# An antibody against a Paenibacillus carrier domain

The surface this antibody covered was a patch of helices and loops, where acidic side chains lay among prolines, alanines and other nonpolar residues. It belonged to a carrier domain-containing protein from an unclassified Paenibacillus.

The target: MTRDYIYEAIVQMITGHMNLPIAPETIAEELPLGDAGLALDSIQIIELAARIESQLGVKLSDSELLDIGGYTLGELLDTLQRRSEAV

The starting Fv: VH: EVQLLESGGGVVQPGGSLRLSCAASGFTYSIPRDNWVRQAPGRGLEWVSAIFGGFGRTYYADSVKGRFTISRDNSKNTLYLQMNSLRAEDTAVYYCAKPKDRKGGREERSGIAYWGQGTLVTVSS VL: DIVMTQSPLSLPVTPGEPASISCRSSQSLLLRLGYTFLDWYLQKPGQSPQLLIYLASKRASGVPDRFSGSGSGTDFTLKISRVEAEDVGVYYCMQGLQFPFTFGQGTRLEIK

Co-folded model of the target and the binder:
């Protein structure tokens, strides 16, 4: 999967499926997923991780699942791209 | 260079339909970030609709929901607005408008940098 | 919806003098990393809108540096340091934080 495809899928999950009330074009890679950026709470981050695994077929490690709330979107994209290429 | 050209405007009776088109030229490819914005005669700007993202999600102002449909033909690089059940208050110049291309969110969002010349829709009995 | 309120609605100016236009949003336009999704547009007579300022303070390509934007949160200002005849038109602020995007009512700048 290309990085751009992964980005668009995650933006769609956040703004569409999870109903974060901001326009998709406001979501930049340097934004933290948590309090300092998109302000996703722990429940929303768990939902996001589940949607990523379900819809993109990319499994995250246990340590990544514990740490994902501290990621920027760019760090998440890098992680997902590496996981998709490790097959 | 990107150029946007609207077409399909005209005079129609209340309850009628029109389909607007916006042809983009000078454009190689991008993820859709397309908007329709309208301006009634002597009035301000009103955002109408957007189609956004690689999955084509659509958004509408409440004033047009259920009556207008935005769509895109990627093979023709053409944006459409199907307007049904037209009312007198829909009389306006309709602009297609889009921001600069932005790859995967790595570049900061800019404003709406490209605007067409507009096409006039007149709804009168 | 986020309501955008401009003042003044009519702004006569003498050429060479400064001008200032205010815009207020009904909700904060600040995303937490410091991005403020407020744009300014100019519509010259008989023309399509053109982008002047984005992210509250950044000038679009080709916009003279006599135009400046400021503000954060809910209160925003567009300033023109010295008005020229070519600056005549209607100025709009717009929020781009969330759909529906919404514009202010417009400020008509004229040479008096």
């Amino acid at each position: 999967m290309t990085r751009d495809y992964i980005y668009e899928a995650i933006v769609q999950m956040i703004t569409g499926h999870m109903n974060l009330p901001i326009a998709p074009e406001t979501i930049a890679e340097e934004l933290p997923l948590g309090d300092a950026g998109l302000a996703l709470d722990s429940i929303q981050i768990i939902e996001l991780a589940a949607r990523i695994e379900s819809q993109l077929g990319v499994k995250l490690s246990d340590s990544e699942l514990l740490d994902i709330g501290g990621y920027t979107l760019g760090e998440l994209l890098d992680t997902l791209q590496r996981r998709s290429e490790a097959v | 260079e990107v150029q946007l050209l609207e077409s399909g405007g005209g005079v129609v009776q209340p309850g009628g339909s029109l389909r607007l088109s916006c042809a983009a030229s000078g454009f190689t490819y991008s993820i859709p970030r397309d908007n329709w914005v309208r301006q009634a005669p002597g009035r301000g700007l009103e955002w109408v609709s957007a189609i956004f993202g690689g999955f084509g999600r659509t958004y509408y102002a409440d004033s047009v929901k259920g009556r207008f449909t935005i769509s895109r033909d990627n093979s023709k690089n053409t944006l459409y607005l199907q307007m049904n059940s037209l009312r007198a208050e829909d009389t306006a110049v309709y602009y297609c408008a889009k921001p600069k291309d932005r790859k995967g969110g790595r570049e900061e969002r800019s404003g709406i940098a490209y605007w067409g010349q507009g096409t006039l829709v007149t709804v009168s009995s | 919806d986020i309501v955008m309120t401009q003042s003044p609605l009519s702004l006569p100016v003498t050429p060479g003098e400064p001008a200032s236009i205010s815009c207020r949003s009904s909700q904060s336009l600040l995303l937490r990393l410091g991005y403020t999704f407020l744009d300014w547009y100019l519509q010259k007579p008989g023309q399509s809108p053109q982008l002047l300022i984005y992210l509250a303070s950044k000038r679009a390509s080709g916009v003279p540096d006599r135009f400046s934007g400021s503000g954060s949160g809910t209160d925003f200002t567009l300033k023109i340091s010295r008005v020229e005849a070519e600056d005549v038109g209607v100025y709009y602020c717009m929020q781009g934080l969330q759909f529906p995007f919404t514009f202010g009512q417009g400020t008509r700048l004229e040479i008096k």

Every structure and every effect on binding here came from computation rather than experiment. H: and L: mark the antibody's heavy and light chains, each numbered sequentially, and target residues have no prefix. A script made each mutant from the current lead, initially the starting Fv.

## The loop contacts and CDR-H2

The first mutant combined H:G105T in CDR-H3, L:F37M in CDR-L1 and L:L97N in CDR-L3, and was a poorer predicted binder. The original residues had contacted E29, T26 and I22/A23, respectively. With no reliable model of the new complex, the cause stayed open.

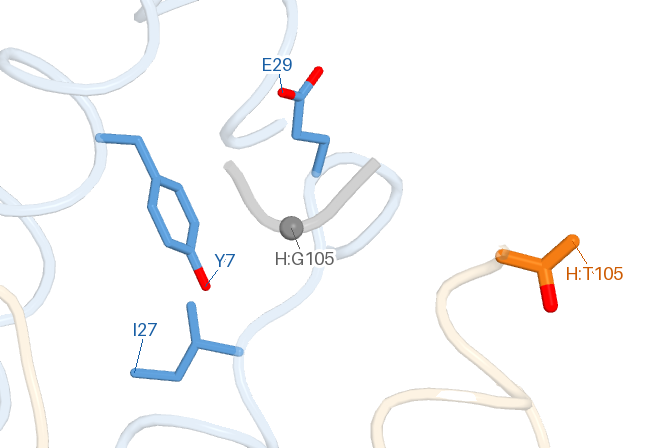
H:G105T overlaid on the earlier pose near Y7 and E29, with the old residue gray, the new orange and the target blue. In every panel, a dashed line is a polar contact in that particular model; a bond that most other predictions lack is treated as absent in the text.

Two CDR-H2 swaps, H:F52W and H:R57M, were predicted to be very helpful. The phenylalanine had covered P24 and E25, and tryptophan also reached Y7, E8 and V11. Methionine rested on Q12, whereas arginine had met G16. The larger ring probably bridged the two helical stretches, though neither swap was isolated. This mutant became the current lead.

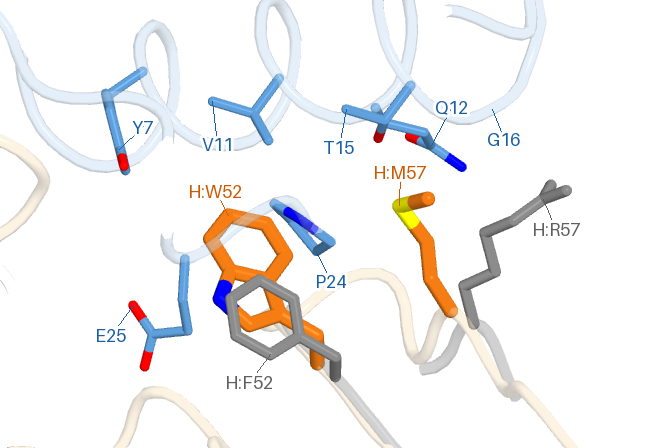
H:F52W and H:R57M among Y7, V11, Q12, P24 and E25.

Next, H:G53Y and H:Y59V in CDR-H2, with L:F37S, were computed to be strongly unfavorable. No dependable pose emerged. Crowding beside E8, or losing the rings that lay on P24 and T26, might have been responsible.

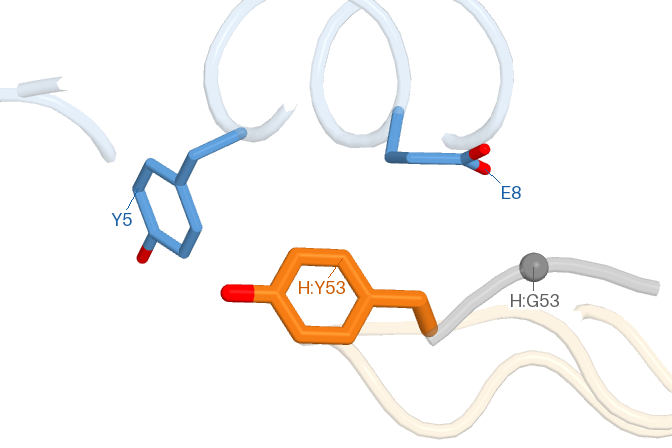
H:G53Y near Y5 and E8.

## CDR-H3 and the acidic patch

H:R106W in CDR-H3, L:R32T in CDR-L1 and L:F99E in CDR-L3 were predicted to be harmful together. Tryptophan traded salt bridges to D4 and E29 for packing around Y7 and A28 through E30. Threonine bonded to the backbone at A36 instead of D35, and glutamate lost P24. A more negative antibody plausibly suited this acidic surface less well.

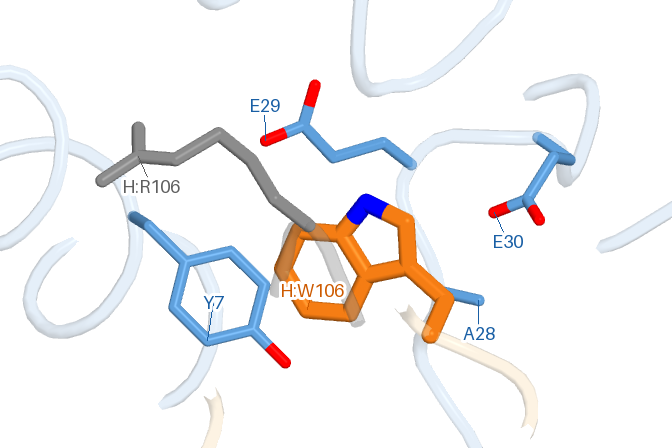
H:R106W near Y7, E29 and E30, with the earlier binder overlaid on the new pose.

Combining H:I31Y in CDR-H1 with H:W52Y and H:G105R gave a much poorer predicted binder. H:Y31 still met E8, and H:R105 formed salt bridges with D4 and E29, though close to the positive R3. H:Y52 hydrogen-bonded to E25 but lost Y7, E8 and V11. The added charge pairs apparently could not offset the other changes.

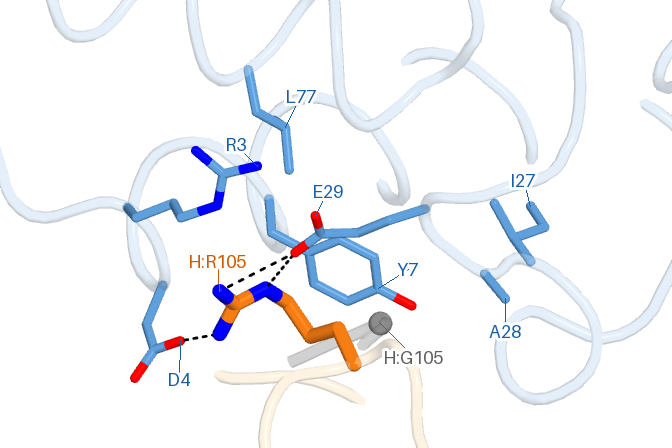
H:G105R among R3, D4, Y7 and E29.

The pair H:R106Y and L:F37T was predicted to be severely damaging. It removed the arginine that had paired with D4 and E29, along with the ring on T26, but the mutant's placement was too uncertain to interpret.

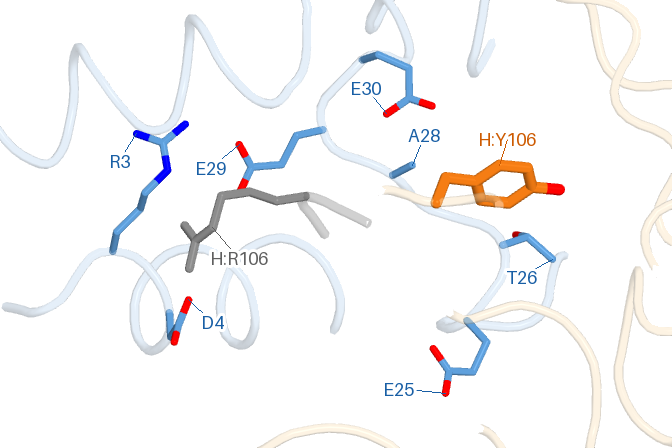
H:R106Y overlaid on the earlier pose near D4, E29 and E30.

Within CDR-H3, H:P99Y with H:E107Y was computed to be unfavorable. Both positions had been largely idle, and the tyrosines now lay against E25 and Y7, respectively. However, H:R109 left E25 and L:L33 left E30, suggesting that the added bulk disturbed other contacts.

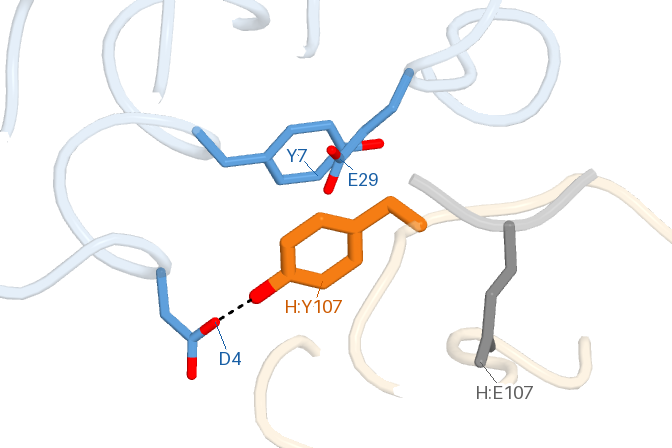
H:E107Y near D4, Y7 and E29, with the earlier binder overlaid on the new pose.

## The CDR-L1 edge

H:E107Y, this time with L:R32A and L:L33P in CDR-L1, was predicted to be advantageous. All three new residues only grazed the target, giving up the arginine's bond to D35 and the leucine's packing on E30 through P32. Meanwhile L:L31 settled on I22, and L:Q98 bonded to the backbone of P21. The benefit may have come indirectly, from a reseated light chain. This became the current lead.

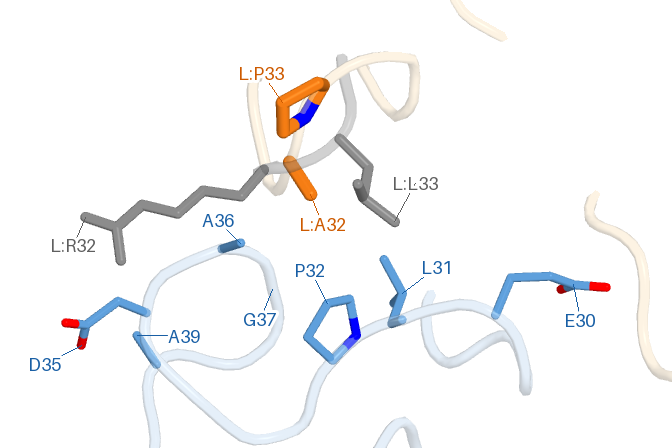
L:R32A and L:L33P beside L31, D35, A36 and G37.

H:R102Q in CDR-H3 and L:L31I in CDR-L1 were predicted to be harmless. Glutamine lost the arginine's contact with Y7, while isoleucine kept I22 and added the target's L31 and G37. Loss and gain perhaps cancelled, and neither swap was kept.

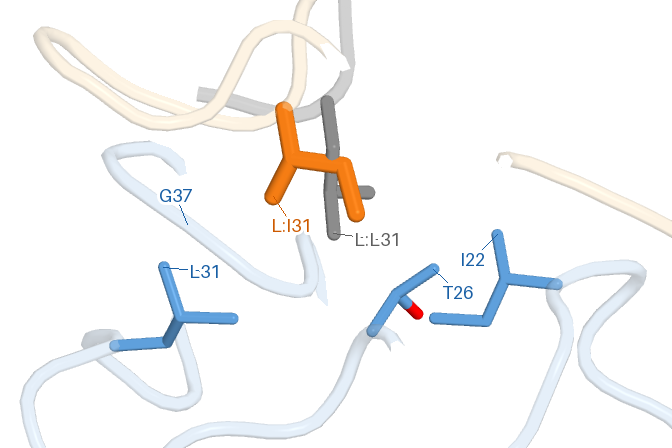
L:L31I near I22, L31 and G37.

## CDR-H2 and CDR-L3 around P24

With H:F55I in CDR-H2 and L:F99Y, predicted binding stayed about level, and the current lead stood. Isoleucine retained Q12 but lost Y5, E8 and A9, while tyrosine covered A23 and P24 as before. The contacts did not explain why the lost packing cost so little.

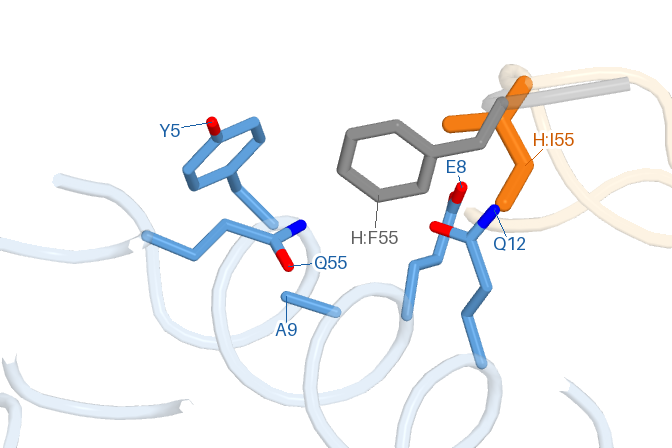
H:F55I beside Y5, E8, A9 and Q12.

The mutant carrying H:M57T and L:F99A was a poorer predicted binder. Threonine merely brushed Q12, where methionine had spanned Q12 and P24, and alanine fell short of A23 and P24. Both shorter side chains probably left nonpolar surface uncovered.

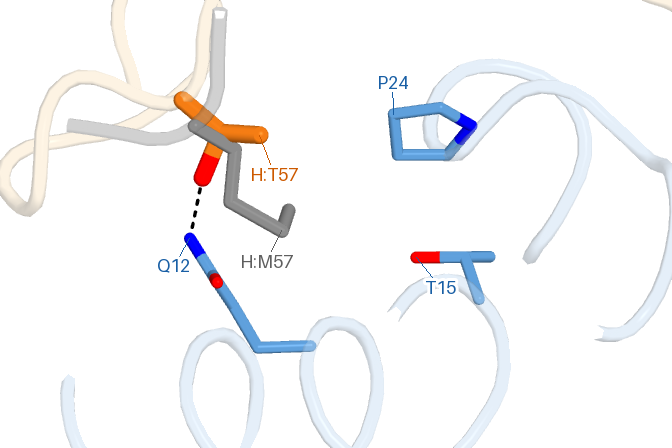
H:M57T near Q12, T15 and P24.

Together, H:G53R, H:G105A and L:L97F were computed to be highly unfavorable. Arginine found no stable partner, alanine gained packing on E29, and phenylalanine preserved the leucine's contacts. Nearby, H:W52 lost Y7 and H:G54 lost its backbone bond to E8, hinting that CDR-H2 relied on the small, flexible H:G53.

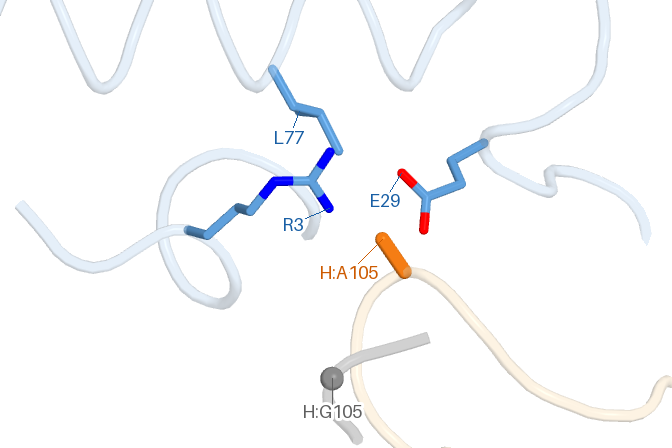
H:G105A near R3 and E29, with the earlier binder overlaid on the new pose.

H:R106Y with L:L97G was predicted to be very harmful. The tyrosine, like the arginine in the current lead, scarcely reached the target. Glycine kept the backbone bond to A23 but lost I22, as did L:L31, so uncovering that hydrophobic residue seemed the likelier cost.

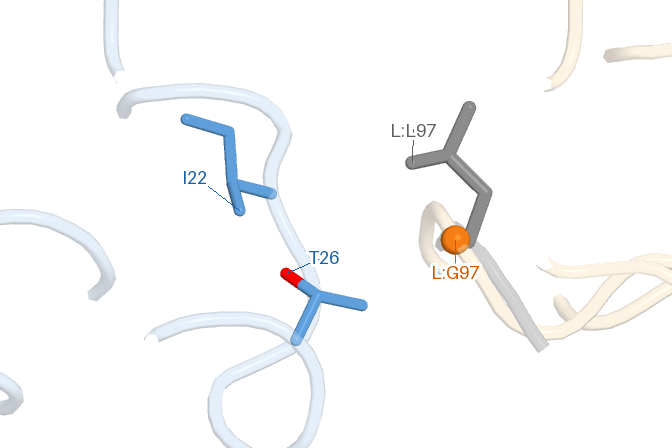
L:L97G beside I22 and T26.

Pairing H:M57K with L:L97N produced a far poorer predicted binder. Polar groups replaced the nonpolar ones that had lain on P24 and I22, a plausible mismatch, although there was no trustworthy pose to check.

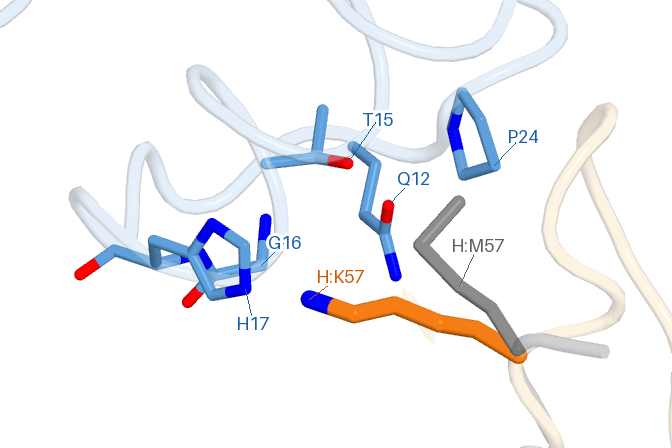
H:M57K overlaid on the earlier pose near Q12, T15 and P24.

H:W52A with H:Y59W was predicted to be tolerated, leaving the current lead in place. Alanine kept only P24, which H:W59 also covered. H:R33 picked up packing on P24 and a salt bridge to E8, so neighbors may have compensated for the missing ring.

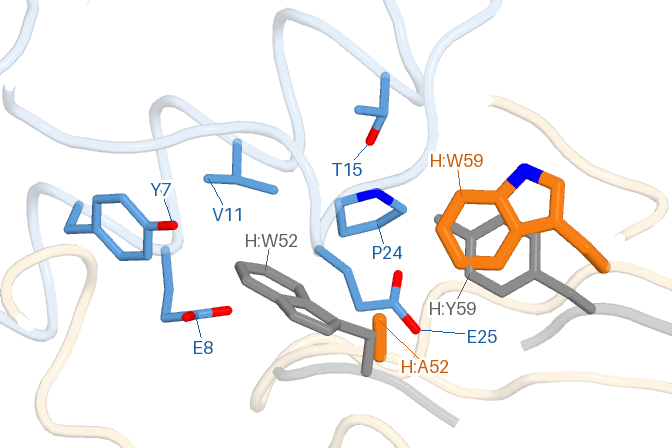
H:W52A and H:Y59W among Y7, E8, V11 and P24.

H:W52V with H:R102L was predicted to be badly damaging. Valine likewise kept only P24, and both H:L102 and H:I31 lost touch with Y7. This time H:R33 gained nothing, which might explain the difference.

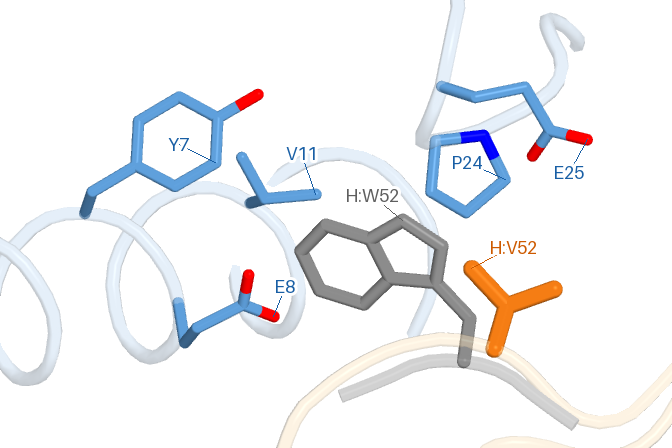
H:W52V near Y7, E8, V11 and P24.

H:R109A in CDR-H3, joined by L:F99Y, was computed to be favorable, and both swaps were kept. Alanine gave up packing on E25, while tyrosine held A23 and P24. Elsewhere, H:Y107 bonded to D4, H:R106 leaned on E29, and the H:F55 backbone bonded to E8. Trimming the arginine perhaps let CDR-H3 settle, though neither swap was tested alone.

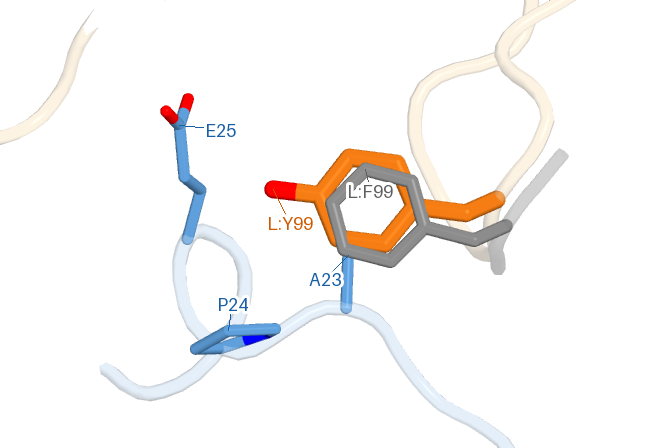
L:F99Y beside A23, P24 and E25.

## The whole interface

That mutant ranked highest overall and was a far better predicted binder than the start, with a confidently modelled interface. It carried H:F52W, H:R57M, H:E107Y, H:R109A, L:R32A, L:L33P and L:F99Y.

Its sequence: VH: EVQLLESGGGVVQPGGSLRLSCAASGFTYSIPRDNWVRQAPGRGLEWVSAIWGGFGMTYYADSVKGRFTISRDNSKNTLYLQMNSLRAEDTAVYYCAKPKDRKGGRYEASGIAYWGQGTLVTVSS VL: DIVMTQSPLSLPVTPGEPASISCRSSQSLLLAPGYTFLDWYLQKPGQSPQLLIYLASKRASGVPDRFSGSGSGTDFTLKISRVEAEDVGVYYCMQGLQYPFTFGQGTRLEIK

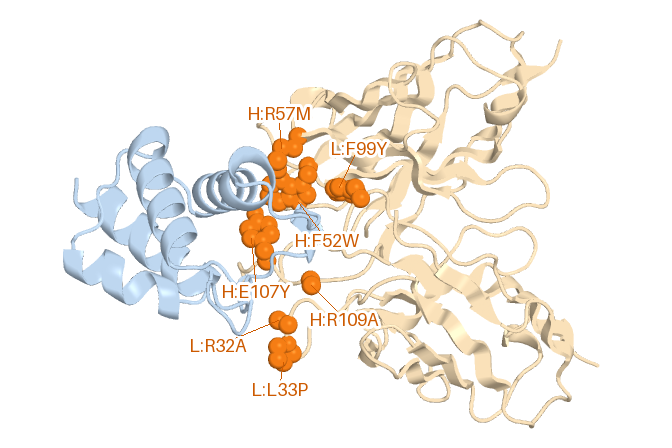
The final complex, with the target pale blue, the antibody pale orange and the changed side chains as orange spheres.

So what did this target want? Because swaps came in groups, each preference remained an inference. The predictions favored nonpolar cover from the Y7 helix across to P24: tryptophan at H:52, methionine at H:57 and an aromatic ring at H:59. Over I22, A23 and P24, they favored leucine at L:97 and phenylalanine or tyrosine at L:99. The acidic D4 and E29 were best served by H:R102, H:R106 and H:Y107, while small residues sufficed at H:109 and L:32.

The predictions argued against adding side chains at H:G53 or H:G105, replacing H:R106 or L:F37, and putting short or charged residues at H:57 or L:99. Every mutant that replaced L:L97 fared worse, and shrinking H:W52 was tolerated only as alanine alongside H:Y59W.